The surface this nanobody covers lies on a cysteine hydrolase family protein from Photorhabdus. It takes in the ends of two helices, the loops nearby and a strand at the N-terminus, mixing hydrophobic side chains, charges and exposed backbone. All the structures here are generated by a model, and the effects on binding are predicted from them, not measured.

The target sequence is MKSGLLIIDMQKGLFMLDKPIYDEVRLIKNINSLINQARKAGIPIIYMQHCGGECHPLENSNIGYQFIDQISVTPNDIIIQKKHPDSFQSTELHSVLSELAINNIILAGMQTEYCLDSTCRRAYSLGYNVTLVGDAHSTCDGDVLDAKQIVAHHNEILGALFASVILTDKVIFNNN

The starting nanobody is EVQLVESGGGLVQAGGSLRLSCVASGIIVELVYMAWYRQPPGNERDWVATIWRKHTNYADSVKGRFTVSRDNAKNTLYLQMNSLEPEDTATYYCWDFLSDIWGQGTLVTVSS

Modelled complex:
């Protein structure tokens, strides 16, 4: 089983919204831990970068489009732009994963109930094994549920039928 | 069968340069995800650099001093090491992600 780390939409615009990101400091710490562990193990890392439409916080002309400064992403990293919540829709993600012979996706990033959710379900439908890092995704409070409830709910539901939910410090990056 | 053979190691004074080579068979270096690692004496293997297509990445400790590259006609991966420091002393390995095969390693000793 060959793993890749897929980091969804860790972009400034999502951290500049009126509502704060739930457990932001822990989220960023866990994302960096995953990146460091993946590098040490030689696991490919793929960064998804969402391009929002005109007047969107993630519009490509805005500072919000940029990755947050707290994670180390360079122009030489594998970066894939997307325009839909589903990271596979109309992108090269499937072909990149296939070329790298990746069949297990270690999934983390933003936002739990949008791009993270949509990508997890689509990866499952395409036949990938998904390892959802349960403490490395987050969101803001919604009108019906708060962010903590959204994160816990998605870990339960995605973990039941679509992914294995693993905590950051329990993710195995070796190919043993 | 994948085989990787490193060469180019040796003794060099601080500030010097070396180029390591990794000749591969059983894979096409142009198409695969590969990495350089190093193991300092008495320590664990440390990641140094990765390359896949045009994508490269480097450990903070070597960024700006080391460059990974390849010669597709020779099916060879390179590590150009400049401004060497005693802390760079290690056995250097190339590694193929898909096969999980390591080369035998080549020793680099940087004297002060």
């Amino acid at each position: 089983m060959k793993s890749g780390l897929l980091i969804i939409d860790m972009q400034k615009g999502l951290f500049m919204l009126d509502k704060p990101i739930y457990d932001e400091v822990r989220l960023i710490k866990n994302i960096n831990s995953l990146i460091n562990q993946a590098r040490k193990a030689g696991i490919p890392i793929i960064y998804m970068q969402h391009c929002g439409g005109e007047c969107h916080p993630l519009e490509n002309s805005n500072i919000g489009y940029q990755f947050i400064d707290q994670i180390s992403v360079t122009p030489n990293d594998i970066i894939i732009q997307k325009k839909h919540p589903d990271s596979f829709q109309s992108t090269e993600l499937h072909s990149v994963l296939s070329e790298l012979a990746i069949n297990n996706i270690i999934l983390a990033g933003m936002q739990t109930e949008y791009c993270l959710d949509s990508t997890c379900r689509r990866a499952y439908s395409l036949g990938y094994n998904v390892t959802l890092v349960g403490d490395a995704h987050s969101t803001c409070d919604g009108d019906v549920l708060d962010a903590k409830q959204i994160v816990a709910h998605h870990n339960e539901i995605l973990g039941a039928l679509f992914a294995s939910v693993i905590l950051t410090d329990k993710v195995i990056f070796n190919n043993n | 069968e994948v085989q990787l053979v490193e060469s180019g190691g040796g003794l060099v004074q601080a500030g010097g340069s070396l180029r390591l080579s990794c000749v591969a068979s059983g894979i096409i270096v142009e198409l695969v995800y590969m990495a350089w690692y190093r193991q300092p004496p008495g320590n664990e293997r440390d990641w140094v650099a990765t390359i896949w297509r045009k994508h490269t990445n480097y450990a903070d400790s070597v960024k700006g001093r080391f460059t990974v590259s390849r010669d597709n006609a020779k099916n060879t991966l390179y590590l150009q090491m400049n401004s060497l420091e005693p802390e760079d002393t290690a056995t250097y390995y190339c590694w193929d992600f898909l096969s999980d095969i390591w080369g035998q390693g080549t020793l680099v000793t940087v004297s002060s």

Numbering runs sequentially along each chain, with no antibody scheme. The starting design serves as the current lead until a variant displaces it.

The mutation F to V at position 97, in CDR3, is predicted to make the binder hold the target far more loosely. In the lead, F97 rests against target K2, P44 and I102, and its backbone hydrogen bonds to K2. The variant cannot be placed reliably, but a short, branched valine probably fails to span the patch that the ring covers.

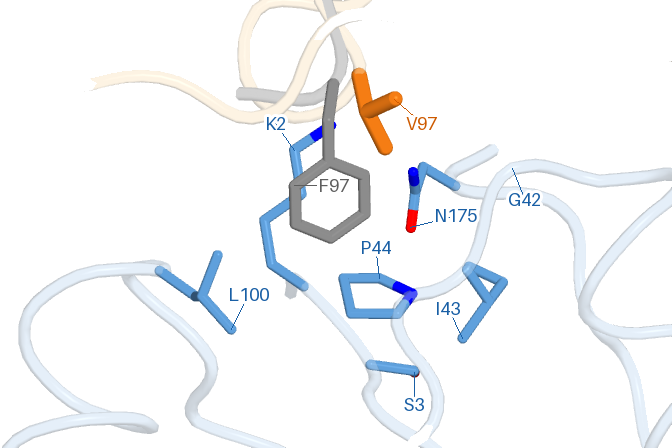
F to V at position 97, laid onto the earlier design's pose near target K2, P44 and L100, with the old side chain gray, the new one orange and target residues blue. Only one of the repeated predictions is pictured each time, with dashes for its possible hydrogen bonds; the text follows the consensus of the predictions, so the two can differ.

Introducing H to T at position 55, in CDR2, is expected to lower binding sharply. The histidine hydrogen bonds to the backbone of target N76 and D77 while lying against D77 and I78. No trustworthy pose emerges with threonine, which can hydrogen bond but presumably lacks the reach and flat face to do both jobs.

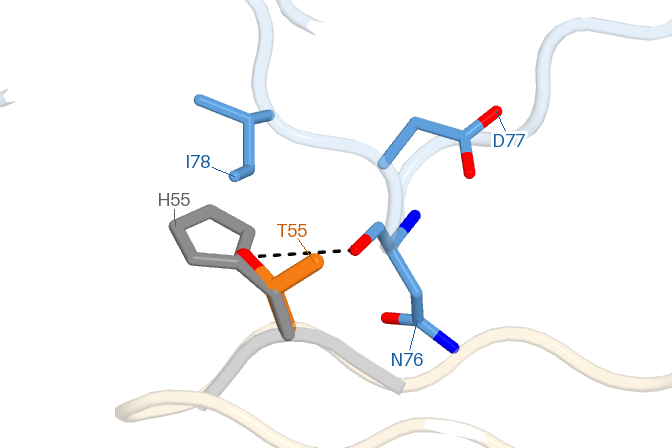
H to T at position 55, with target N76, D77 and I78.

In this model, N to W at position 57 appears to leave the binder worse at binding. This CDR2 asparagine hydrogen bonds to target D77. The variant's placement is uncertain, though a bulky indole seems a poor substitute for a small amide beside a carboxylate.

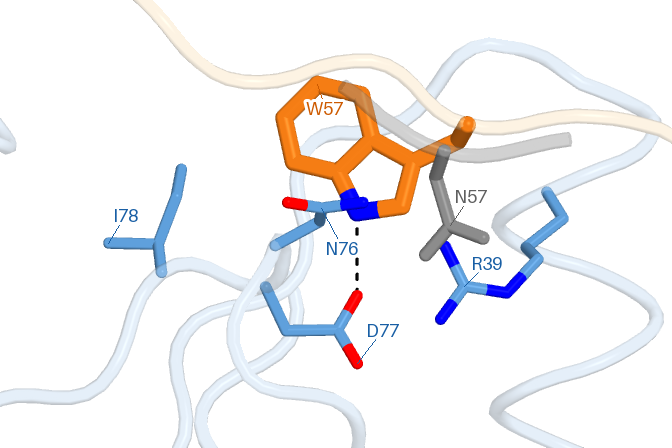
N to W at position 57, with target R39, N76, D77 and I78.

Putting F to L at position 97 into the binder decreases its predicted affinity. Leucine stays hydrophobic, yet the model finds no dependable arrangement to replace the phenylalanine's contacts with target K2, P44 and I102. Taken with valine, this suggests that the ring's size and shape matter.

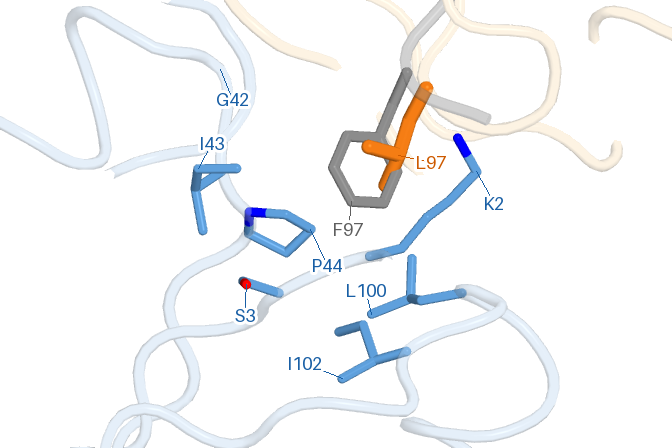
F to L at position 97, with target K2, P44, L100 and I102.

With R to E at position 53 in place, the modelled target is engaged about as well as by the current lead, which stays. This CDR2 arginine forms a salt bridge with target E99, and the glutamate instead puts like charges close together. Binder F97 also gains a contact with target N175. Either that compensates, or the bridge contributes little, as is common for exposed ion pairs.

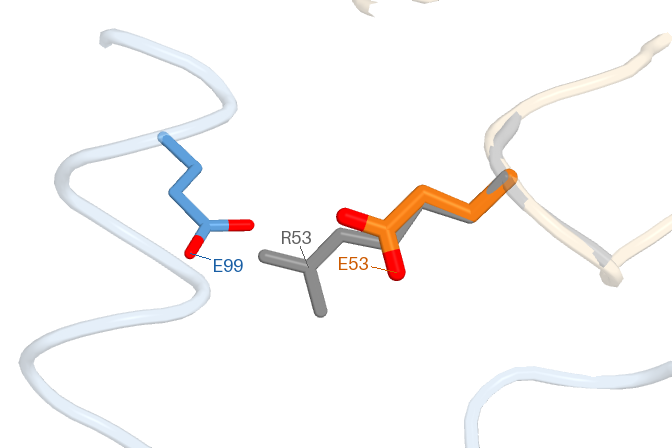
R to E at position 53, with target E99.

A variant pairing T to V at position 56 with L to E at position 98 is predicted to bind more tightly, and becomes the current lead. In CDR2, T56 makes a backbone-to-backbone hydrogen bond with target N76, which V56 only grazes. In CDR3, L98 has a backbone hydrogen bond to target K2, whereas E98 leans on A101. Losing those bonds does not obviously explain a gain, and neither mutation can be credited alone.

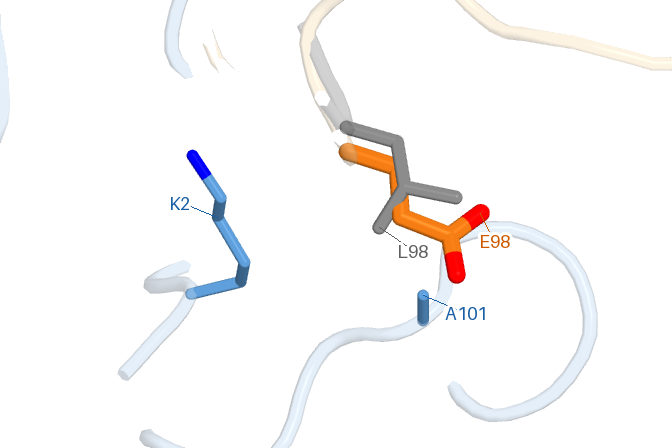
L to E at position 98, with target K2 and A101.

Introducing L to M at position 31 and Y to R at position 33, both in CDR1, is expected to lower binding greatly. L31 only brushes target E99, but in this lead Y33 hydrogen bonds to the backbone of G42 and covers G42, P44 and L100. The variant has no reliable pose. I suspect the arginine, which would bring a charge onto a nonpolar patch, although the pair cannot separate the effects.

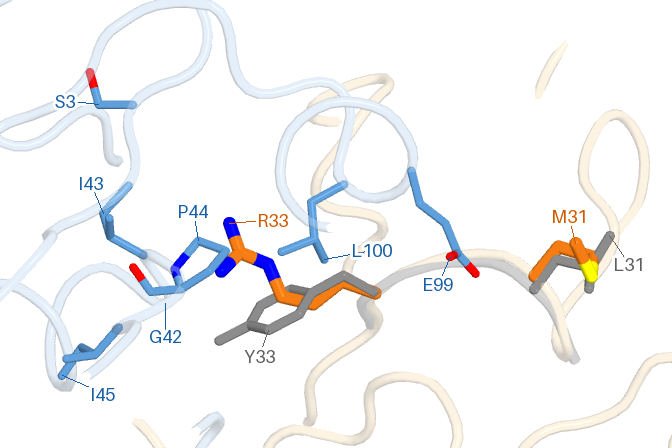
Y to R at position 33 and L to M at position 31, laid onto the earlier design's pose near target G42, P44, E99 and L100.

Tried on the current lead, F to L at position 97 appears in the model to leave the binder far worse at binding. Here the phenylalanine lies against target K2 and P44 and keeps its backbone bond to K2, while the leucine variant again cannot be placed with confidence. The apparent preference for the ring thus holds in both backgrounds.

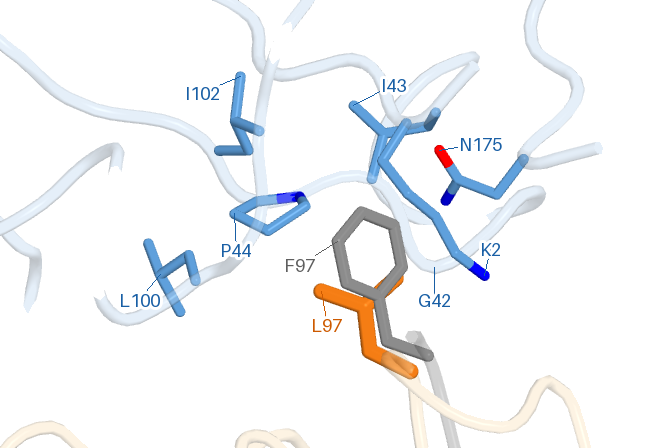
F to L at position 97, with target K2, P44, I102 and N175.

Bringing R to K at position 53 into the binder increases its predicted affinity, and this variant takes over as the current lead. Both residues form a salt bridge with target E99, so the contacts do not explain the difference. Lysine may simply fit better, since the tolerance of glutamate argues against charge being decisive.

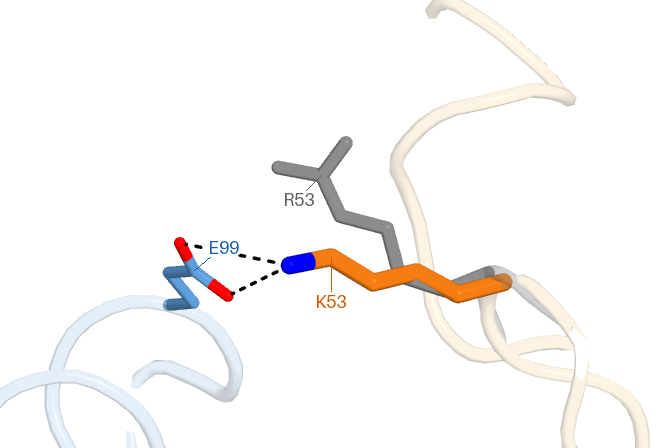
R to K at position 53, with target E99.

With Y to S at position 33 in place, the target is predicted to be engaged far worse than by the current lead. The model gives no firm placement. Serine keeps a hydroxyl, but is probably too short to reach the backbone of target G42 or cover P44 and L100. This time the tyrosine changes alone, so the loss can be assigned to its position.

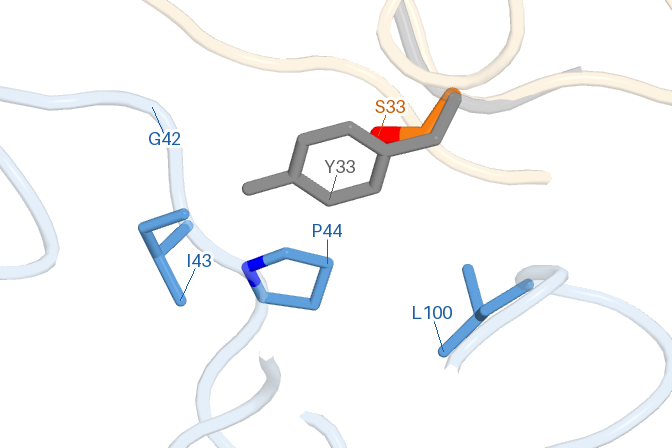
Y to S at position 33, laid onto the earlier design's pose near target G42, I43, P44 and L100.

The variant with H to Y at position 55 is computed to bind more loosely. Tyrosine still lies against target D77 and I78, but the histidine's hydrogen bonds to the N76 and D77 backbone are gone. A ring seems to preserve part of the interaction, with the rest depending on where the imidazole holds its nitrogens.

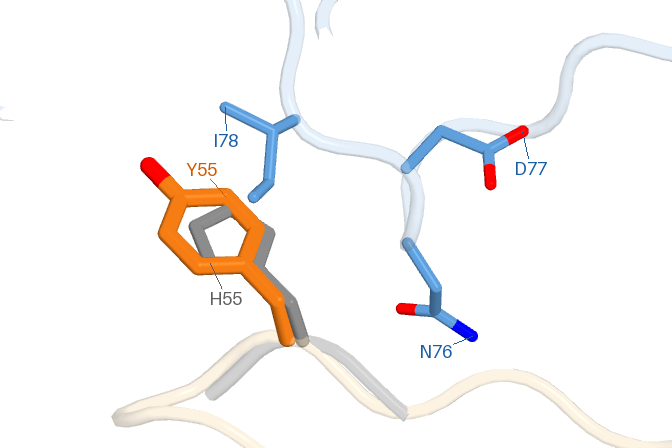
H to Y at position 55, with target N76, D77 and I78.

Introducing D to E at position 100, in CDR3, is expected to lower binding. The aspartate hardly meets target K2, while the longer glutamate reaches it and forms a salt bridge. The contacts alone would suggest a gain, so the cost may lie in immobilizing flexible, well-solvated side chains.

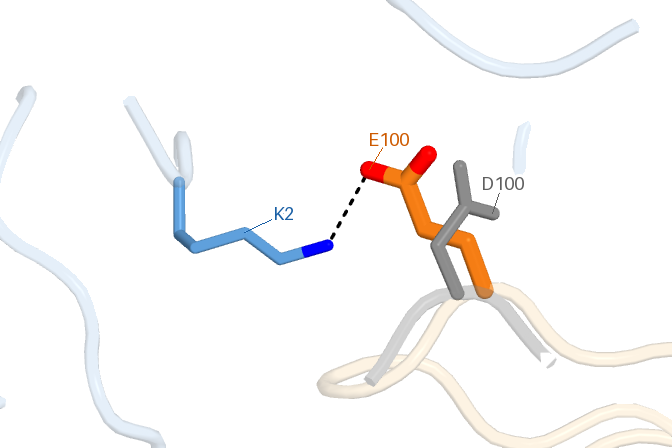
D to E at position 100, with target K2.

In this model, N to K at position 57 together with D to V at position 100 appears to leave the binder much worse at binding. Where N57 hydrogen bonds to target D77, K57 forms a salt bridge with it and hydrogen bonds to T74 and the S72 backbone, but also presses against the positively charged R39. V100 trades a faint contact with target K2 for one with N175, which binder F97 now touches too.

The neighbors shift as well. Binder Y37 exchanges its backbone partner, target K40, for R39, while W47 loses K40 and Y33 no longer rests on G42. Repulsion and this disturbed seating may outweigh the new bonds, though neither mutation is isolated.

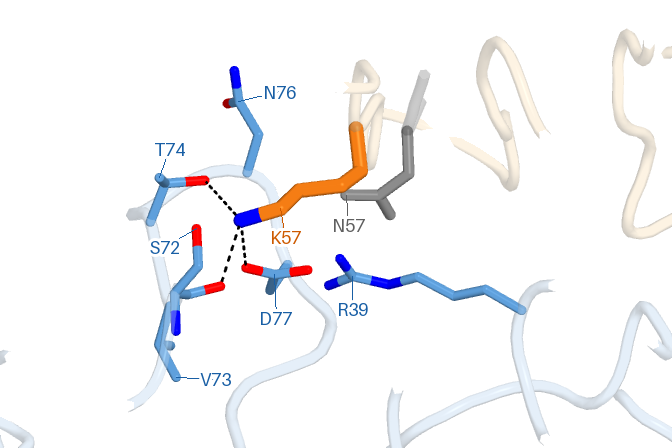
N to K at position 57, with target R39, S72, T74 and D77.

Putting W to Y at position 95, at the base of CDR3, greatly decreases the predicted affinity. The tryptophan sits on target G42, where the lack of a side chain lets a broad ring approach the backbone. Tyrosine gives this up and only skims K2 and N175. Binder Y37 also loses its bond to the target K40 backbone, and a new salt bridge from binder D100 to target K2 evidently does not compensate.

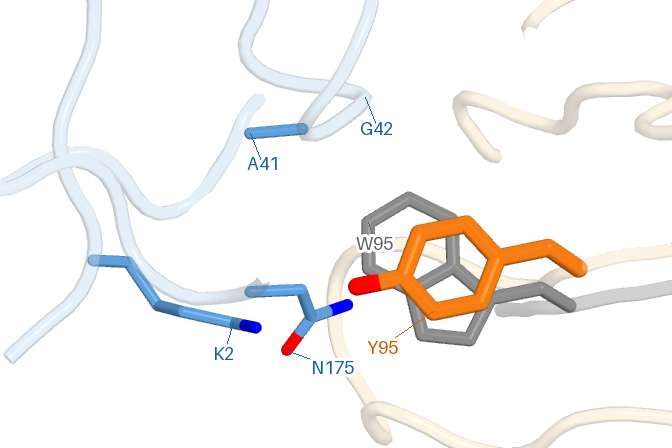
W to Y at position 95, with target K2, A41, G42 and N175.

With I to N at position 28 in place, the target is predicted to be engaged better than by the current lead, and the variant replaces it. Neither residue at this CDR1 position makes a steady contact with the target. Any benefit is presumably indirect, perhaps through the loop's conformation.

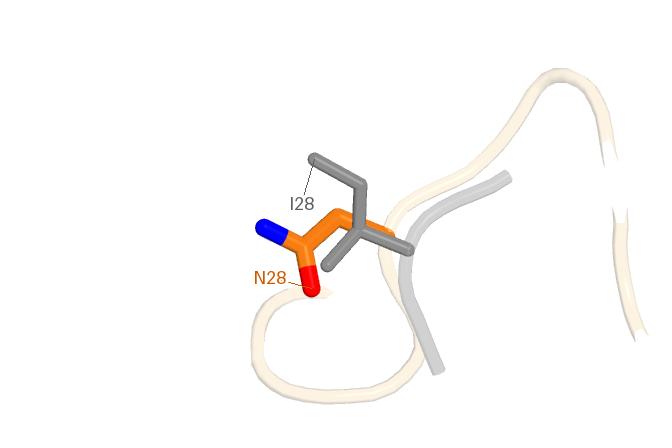
I to N at position 28, with no target residue close enough to be drawn.

That variant is the best design of the run, carrying N28, K53, V56 and E98. Its interface is modelled with confidence, and it is predicted to bind far better than the start.

Its sequence is EVQLVESGGGLVQAGGSLRLSCVASGINVELVYMAWYRQPPGNERDWVATIWKKHVNYADSVKGRFTVSRDNAKNTLYLQMNSLEPEDTATYYCWDFESDIWGQGTLVTVSS

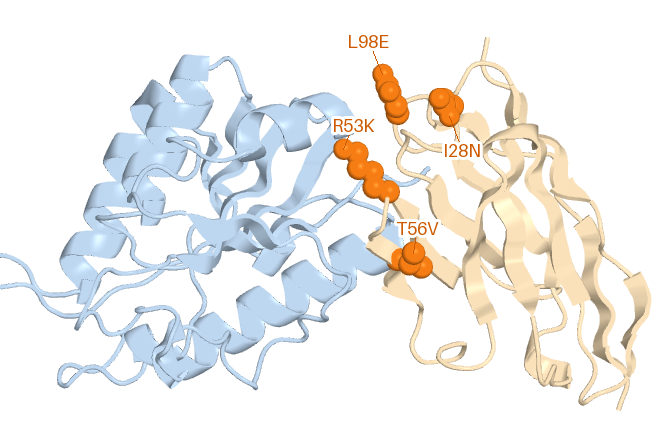
The whole final complex, with the target pale blue, the binder pale orange and side chains that differ from the start as orange spheres.

For this target, the predictions favor broad aromatic side chains around its G42 and P44: binder Y33 to cover the patch and bond to the backbone, W95 over the glycine, and F97 against K2, P44 and I102. Along the target's N76 to I78 loop, they favor histidine at binder position 55 and a small, neutral hydrogen-bonding side chain at 57. Binder W52 covers target I78, V96, E99 and L100, and framework Y37 and W47 meet the stretch from R39 to G42, though none of these was mutated.

The predicted gains come from the margins, with lysine at position 53, valine at 56 paired with glutamate at 98, and asparagine at 28. The things to avoid are shrinking the central aromatics, replacing H55, putting long or bulky side chains at 57, and counting on an added salt bridge to target K2 or D77 to improve binding.